# Designing a nanobody against a GNAT family protein from Pseudomonadota

Target sequence: MRLLYGEPERVAAWVTERIPDMVIEAGTYQAIGIVDDSENLIAGVIYNHYTGSDISMHVAAEHGRLWAKPEILHGLFAFPFNQLNCRRVTGFVDSTNLHTLSFDQKLGFRIEGRLRDATPHGDMFILGMTRKECRWLETKNGKIDQNRSAA

Starting nanobody, numbered sequentially along the chain: QVQLQESGGGLVQAGGSLRLSCAASGNIFRIISTGWYRQAPGKEREFVAGILGARYTEYADSVKGRFTISRDNAKNTVYLQMNSLKPEDTAVYYCAVGRRLSIYTADDYDYWGQGTQVTVSS

Folding the sequences together gives this model.
């Protein structure tokens, strides 16, 4: 299982199929995928609404939580925090999606707001994580995940 | 409102190296991406490499492993280190900058340099 860079349209299509009512415009996002050994997408992240200090992360996944290993999480958070120099990341979770809410809080996201009637099912939670709160930026090798290989 | 100055082009023998520079000035607020494109005579302009933010990079397959893009934020300058040059790399090289998260197509970039000639002899 590995991170997939450089195929943002493939990853974004895969993610938007799995997040209801998500609208995304060409040129306004980046995306990083997670693929299995057969090169099939098993999770993906769309990054959009970059302000310099902040970027939004939209995650979709299949096959439970097995994709969320420390090495994978490092790459997903190093992109906004180290490569784009964000001070924070923002997430959005439907208030009825208790499994995703619990998972995001275990990753280190905090609830920062509740948007009333923002989804077809009710409310939307606004989640945030600051750079200081993010525990996924340290690597045992000290490498900064900056460069994408040709392979 | 944004001016781009490429430099570092020239004549080099096959197997040699060059480093191109792209210096940006003017209203550079929220410029977040830089791309390098090249155009050989009689061919379409093609993507070579791009950098988003400080360290997220992409390369055309034909240059992977030979070319490296990097950014010096203190100088507002992006570099293209070109190693193991081939005659097929002969082209005018253009830098471009943009404010979009996408870095893959020419439409992703808002401002373009005038280009610098790279000629690789056999």
């Amino acid at each position: 299982m590995r991170l997939l860079y450089g195929e943002p349209e493939r990853v974004a299509a895969w993610v938007t199929e799995r997040i209801p009512d998500m609208v995304i415009e060409a040129g306004t996002y980046q995306a990083i995928g997670i693929v299995d050994d057969s090169e099939n997408l098993i999770a993906g992240v769309i990054y959009n609404h970059y302000t310099g200090s902040d970027i939004s992360m939209h995650v979709a996944a299949e096959h439970g939580r097995l994709w969320a290993k420390p090495e994978i999480l490092h790459g997903l958070f190093a992109f906004p925090f180290n490569q784009l120099n964000c001070r924070r990341v923002t997430g959005f979770v439907d208030s009825t999606n208790l499994h995703t809410l619990s998972f995001d809080q275990k990753l280190g996201f905090r609830i920062e707001g509740r948007l009333r009637d923002a989804t077809p099912h009710g409310d939307m939670f606004i989640l945030g994580m600051t750079r200081k709160e993010c525990r996924w930026l340290e690597t045992k090798n000290g490498k900064i995940d900056q460069n994408r290989s040709a392979a | 409102q944004v001016q781009l100055q490429e430099s570092g082009g020239g004549l080099v023998q096959a197997g040699g190296s060059l480093r191109l520079s792209c210096a940006a000035s003017g209203n550079i607020f929220r410029i977040i991406s830089t791309g390098w494109y090249r155009q050989a005579p009689g061919k379409e302009r093609e993507f070579v490499a791009g950098i988003l933010g400080a360290r997220y990079t992409e390369y055309a397959d034909s240059v992977k492993g030979r070319f490296t893009i990097s950014r010096d934020n203190a100088k507002n300058t992006v570099y293209l280190q070109m190693n193991s040059l081939k005659p097929e790399d002969t082209a005018v090289y253009y830098c471009a900058v943009g404010r979009r998260l996408s870095i893959y197509t020419a439409d992703d970039y808002d401002y373009w340099g005038q280009g610098t000639q790279v000629t690789v002899s056999s």

All structures and effects on binding described here are computed predictions, with no experimental measurement behind them.

## Round 1: R30Y

R30Y reduces predicted binding. In the starting design, R30 of the binder's CDR1 rests against target T51 and hydrogen-bonds to its backbone. With tyrosine there, the complex has no reliable predicted arrangement. A rigid, uncharged ring may be unable to reach this loop as the long, flexible arginine does. The mutation is dropped.

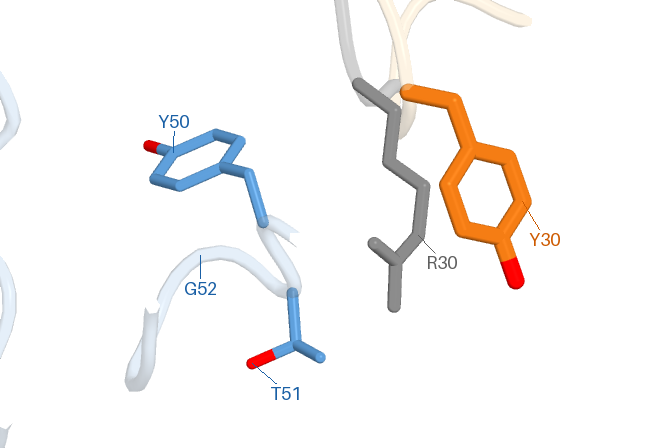
R30Y near target Y50, T51 and G52, with the old side chain in gray, the new one in orange and target residues in blue. Throughout, dashed lines are the polar contacts of just the one model drawn; the text goes by what most predictions agree on, which may be fewer bonds.

## Round 2: G53F + Y56A

G53F + Y56A ranks worse than the starting design. Both positions are in CDR2, where G53 only grazes target Q83 and L84, while Y56 lies against target Q30 and F79 and hydrogen-bonds to the G6 backbone. The variant cannot be placed on the target with confidence. Phenylalanine could crowd a spot that held no side chain, and alanine removes both a ring and a hydroxyl, so either may be responsible. Neither is kept.

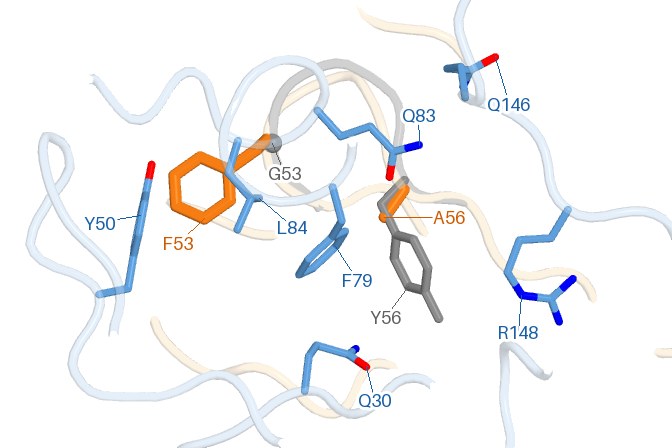
G53F + Y56A overlaid on the earlier pose, near target Q30, F79, Q83 and L84.

## Round 3: Y56H + L101S

Predicted affinity decreases with Y56H + L101S, and the pair is discarded. Binder L101, in CDR3, nestles among target T28, Y29, N48, Y50 and I55, and its backbone hydrogen-bonds to target Q30. Serine offers little nonpolar surface to this partly aromatic patch, while histidine at binder position 56 is shorter than tyrosine and lacks its hydroxyl. No dependable binding geometry emerges, and the two effects cannot be separated.

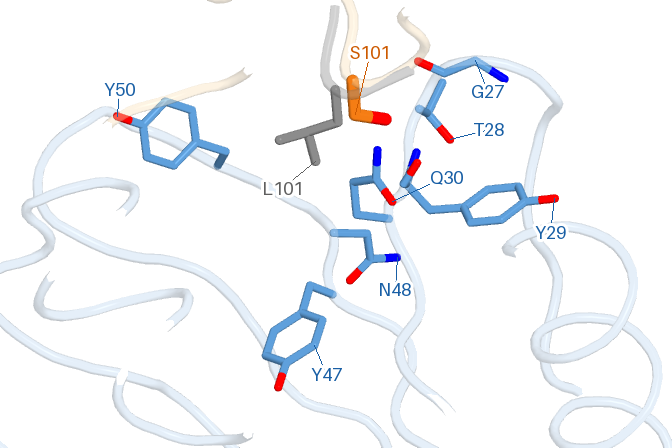
L101S overlaid on the earlier pose, among target residues including Y29, Y47, N48 and Y50.

## Round 4: Y59H + L101N

Y59H + L101N is predicted to be harmful. Binder Y59, in CDR2, has no lasting contact with the target, which makes the loss of L101 the likelier reason that the variant's placement is uncertain. Asparagine is close to leucine in size, but its amide is costly to bury without hydrogen-bond partners. An indirect effect of Y59H remains possible, and the starting design is still the best design so far.

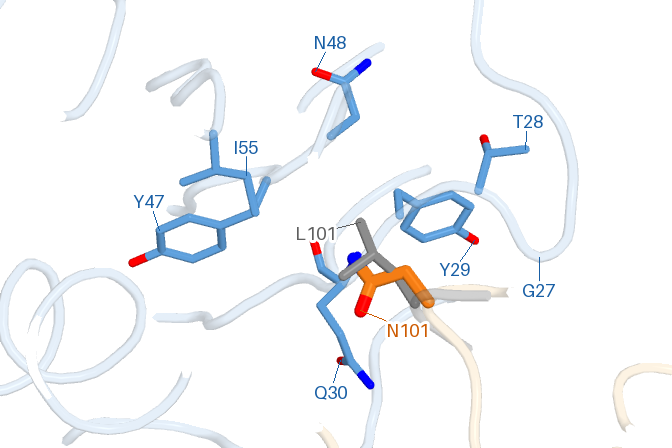
L101N overlaid on the earlier pose, near target T28, Y29, N48 and I55.

## Round 5: A54S

A54S leaves predicted binding essentially unchanged. Binder A54, in CDR2, forms a backbone-to-backbone hydrogen bond with target Q83, whereas serine only brushes that residue. The looser contact carries no evident cost, which suggests some tolerance at this position. With no gain, the mutation is not carried forward.

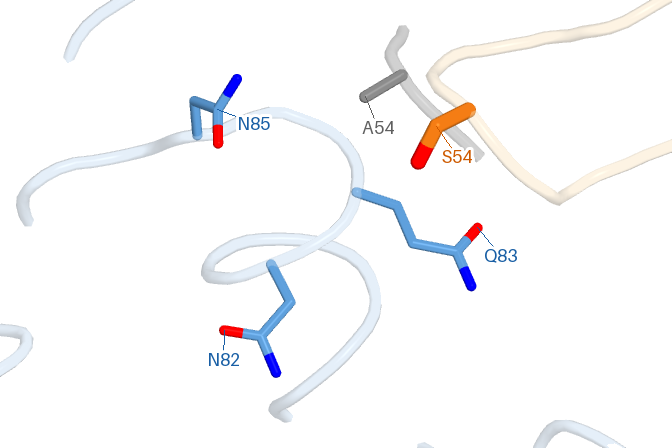
A54S beside target N82, Q83 and N85.

## Round 6: L52W

With L52W, predicted affinity decreases. Binder L52, in CDR2, fits against target Q30 and the helix residues F79 and L84. Tryptophan is also hydrophobic, yet it leaves the nanobody without a well-defined position on the target. Its large, flat ring system probably does not fit the space that a branched leucine fills. Leucine stays.

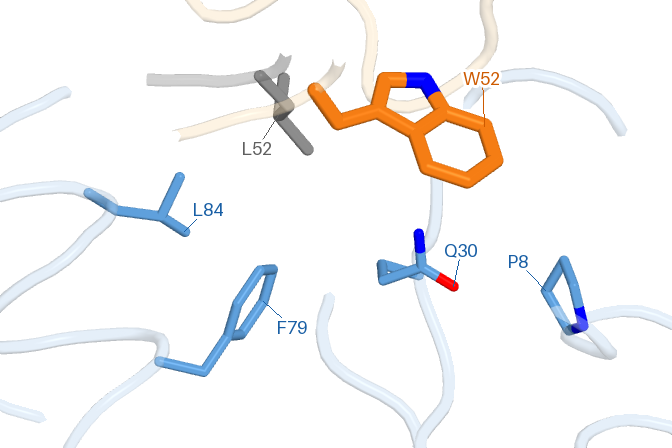
L52W next to target P8, Q30, F79 and L84.

## Round 7: F29S + Y104N

F29S + Y104N improves predicted binding and becomes the best design so far. Binder position 29, in CDR1, makes no persistent target contact as either phenylalanine or serine. In CDR3, Y104 leans on target P8, while the smaller, polar N104 only skims P8 and E9. The nanobody also shifts on the target. These contacts do not explain the gain, and neither mutation can be credited alone.

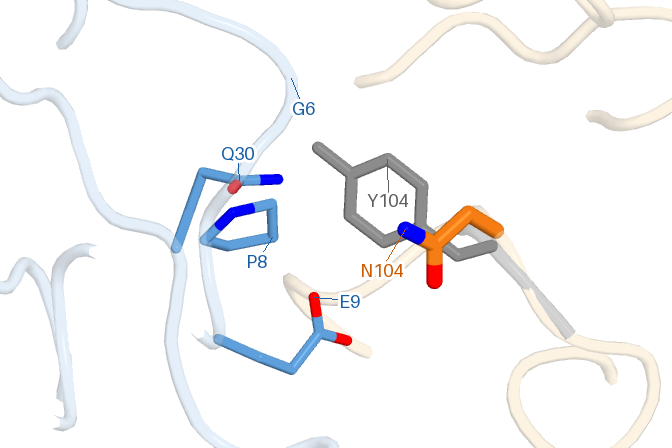
Y104N near target G6, P8, E9 and Q30.

## Round 8: Y56W + R100K

Y56W + R100K ranks far worse than the round 7 design and is rejected. In that design, binder Y56 sits against target Y5, Q30, F79 and Q83, while R100 in CDR3 hardly reaches target G27. The variant has no trustworthy pose. Lysine preserves the charge at a marginal contact, so suspicion falls mainly on tryptophan, which may be too wide for the tyrosine's site, though it is not tested alone.

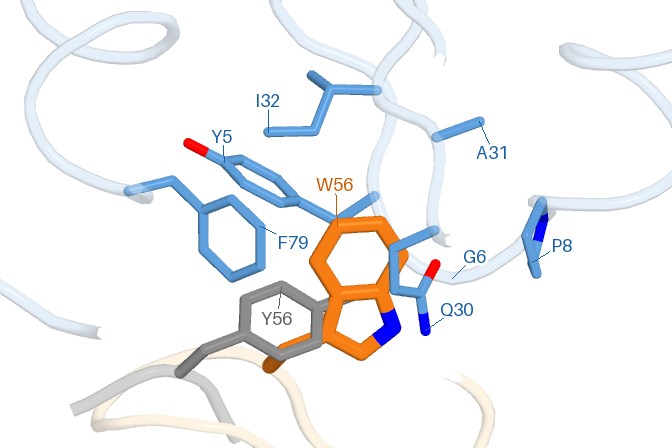
Y56W among target residues including Y5, Q30, I32 and F79.

## Round 9: R55F + L101Q

Predicted binding is greatly reduced by R55F + L101Q. Binder R55, in CDR2, lies along target Q83 and Q146 and hydrogen-bonds to the latter, something a phenylalanine side chain cannot do. Glutamine at binder position 101 brings a polar group to the patch around target Y29, Y50 and I55. Either change could account for the lack of a convincing complex, and both are dropped.

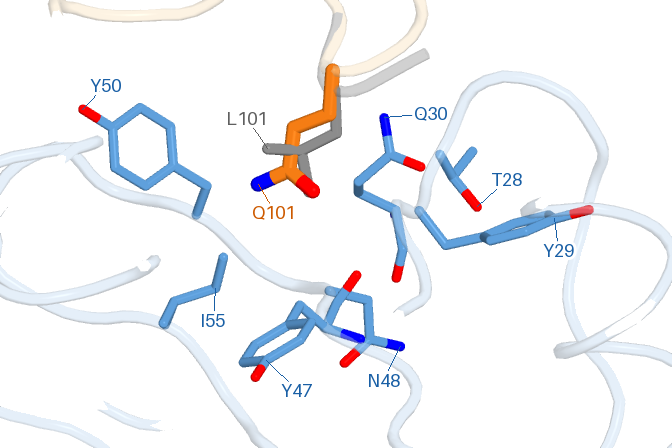
L101Q overlaid on the earlier pose, near target Y29, N48, Y50 and I55.

## Round 10: A54S + E58Q

Predicted affinity increases greatly with A54S + E58Q, and both mutations are carried forward. As in round 5, binder S54 gives up alanine's backbone hydrogen bond to target Q83. Binder E58, in CDR2, makes only glancing contact with target G6 and Q30, whereas Q58 settles against P8.

The pose shifts as well. Binder L52 gains contact with target Q30, and binder Y56 now presses against target G6 and hydrogen-bonds to Q30. In exchange, Y56 leaves target Q83 and binder L101 leaves target T28.

A neutral amide may be easier than a carboxylate to seat against proline, near the acidic target residues E7 and E9. The neutral result for A54S alone also points toward E58Q, but it comes from a different background, so the gain belongs to the pair.

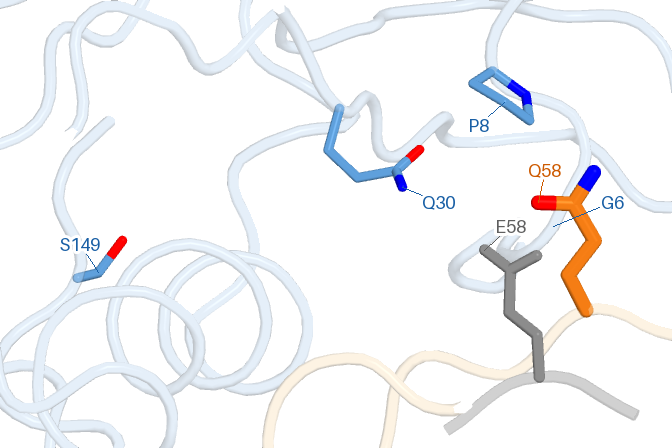
E58Q near target G6, P8, Q30 and S149.

## Round 11: Y56V + L101T

Y56V + L101T is predicted to be very harmful, and the round 10 design stands. Binder Y56 is by now enclosed by target Y5, G6, Q30, A31, I32 and F79, with hydrogen bonds to Q30 and the backbones of G6 and A31. Valine has neither the reach nor the hydroxyl for this role. Threonine likewise offers less nonpolar surface than binder L101 to target Y29, Y50 and I55. With both contact residues replaced, no credible pose is found.

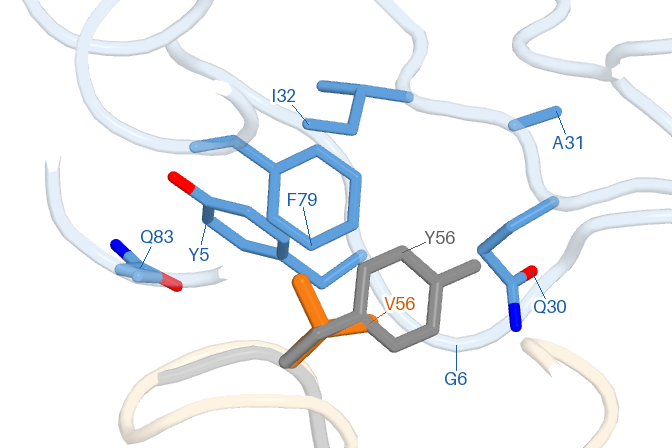
Y56V overlaid on the earlier pose, near target Y5, G6, Q30, A31, I32 and F79.

## Round 12: I32L + L101H

I32L + L101H ranks far worse than the best design so far and is set aside. Binder I32, in CDR1, touches target Y50 and L84, and leucine keeps its size and hydrophobicity while moving the branch point. Replacing binder L101 with a flat, polar histidine is more drastic and may be why the variant's placement is unresolved. Every replacement tried at position 101 is more polar than leucine and lowers predicted binding, although each comes with a second mutation.

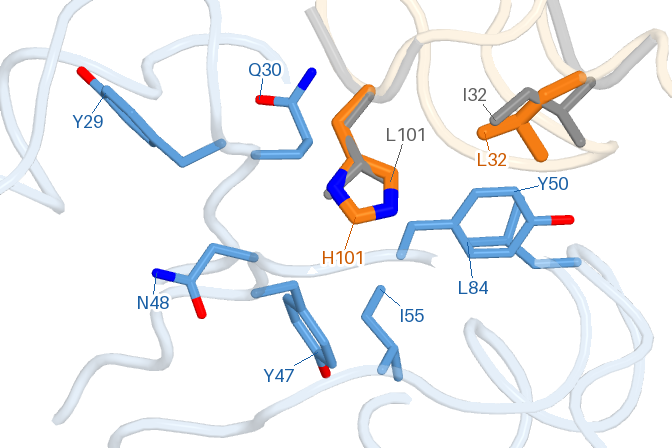
I32L + L101H overlaid on the earlier pose, near target Y29, N48, Y50, I55 and L84.

## Round 13: S54A + Y109W

S54A + Y109W reduces predicted binding. Alanine at binder position 54 restores close contact and a backbone hydrogen bond with target Q83, which serine only grazes. Binder position 109, in CDR3, has no stable target contact with either ring. The contacts therefore offer no explanation for the loss, and they show that an added hydrogen bond need not mean a better ranking. S54 and Y109 remain.

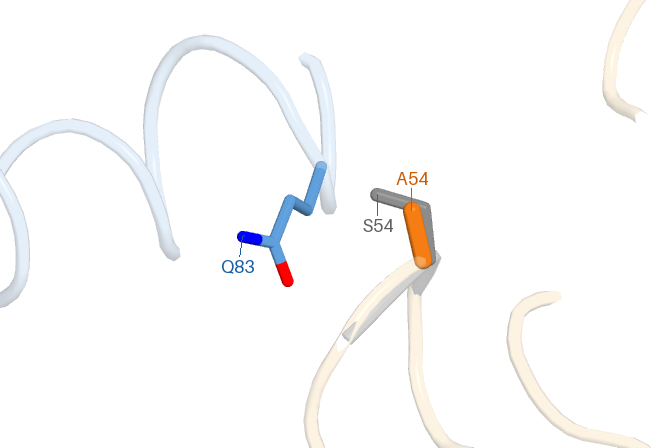
S54A beside target Q83.

## Round 14: R55V

R55V is predicted to be helpful and gives a new best design so far. In the round 10 design, binder R55 contributes a backbone hydrogen bond to target Q83. Valine keeps that bond and adds side-chain contact with target Y5 and Q83, while neighboring binder S54 gains its own backbone hydrogen bond to Q83. A compact nonpolar group seems to suit the target's tyrosine ring better than a long, charged one, and its branching may help steady the loop.

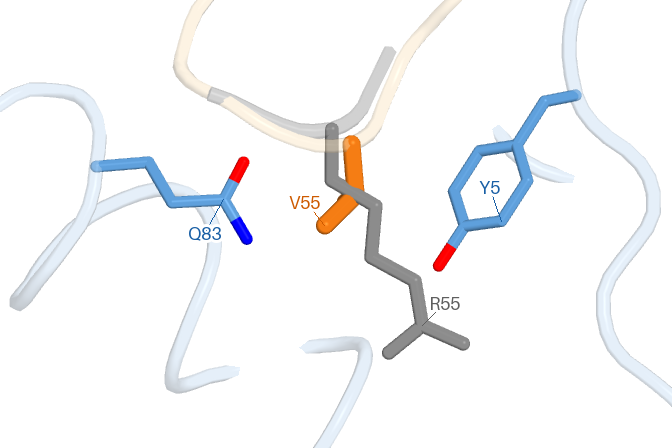
R55V with target Y5 and Q83.

## Round 15: V55N

Predicted affinity decreases with V55N, so valine is retained. Binder N55 preserves the backbone hydrogen bond and the contact with target Q83, but loses the contact with target Y5. Arginine also lacks that contact, which supports the inference that valine's advantage comes from nonpolar packing against the ring.

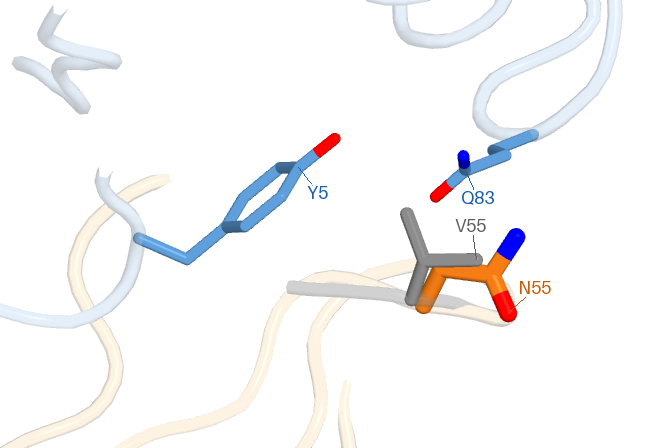
V55N with target Y5 and Q83.

## The final design

The best design overall comes from round 14. It carries F29S + A54S + R55V + E58Q + Y104N, ranks far better than the starting nanobody, and has a confidently predicted interface.

Final sequence: QVQLQESGGGLVQAGGSLRLSCAASGNISRIISTGWYRQAPGKEREFVAGILGSVYTQYADSVKGRFTISRDNAKNTVYLQMNSLKPEDTAVYYCAVGRRLSINTADDYDYWGQGTQVTVSS

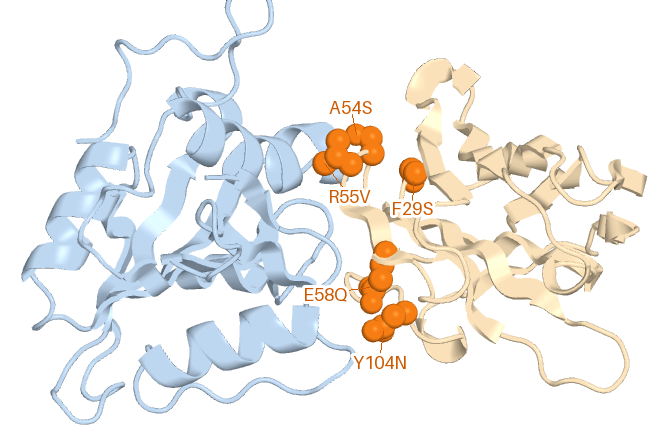
The final complex, with the target in pale blue, the binder in pale orange and the side chains that differ from the start as orange spheres.

## What this target wants from a binder

The predictions favor an interface built around binder Y56 and L101. The tyrosine combines packing against target Y5, Q30, I32 and F79 with hydrogen bonds to G6, Q30 and A31. The leucine supplies a nonpolar side chain to target Y29, Y47, N48, Y50 and I55. Both are only ever replaced alongside another mutation, so their importance is inferred from their contacts and from consistent losses.

Around them, the predictions favor medium-sized aliphatic residues, with binder L52 against target F79 and L84 and binder V55 against target Y5. Binder I32 adds similar packing on target Y50 and L84. Polar residues complete the interface: binder R30 bonds to the backbone of target T51, the backbones of binder S54 and V55 bond to target Q83, neutral binder Q58 rests on target P8, and binder N104 hydrogen-bonds to target E9 in the final model.

On the binder, the predictions argue against tyrosine at position 30, tryptophan at 52, and arginine or asparagine at 55. With less certainty, they also disfavor smaller or bulkier substitutes for Y56 and polar substitutes for L101.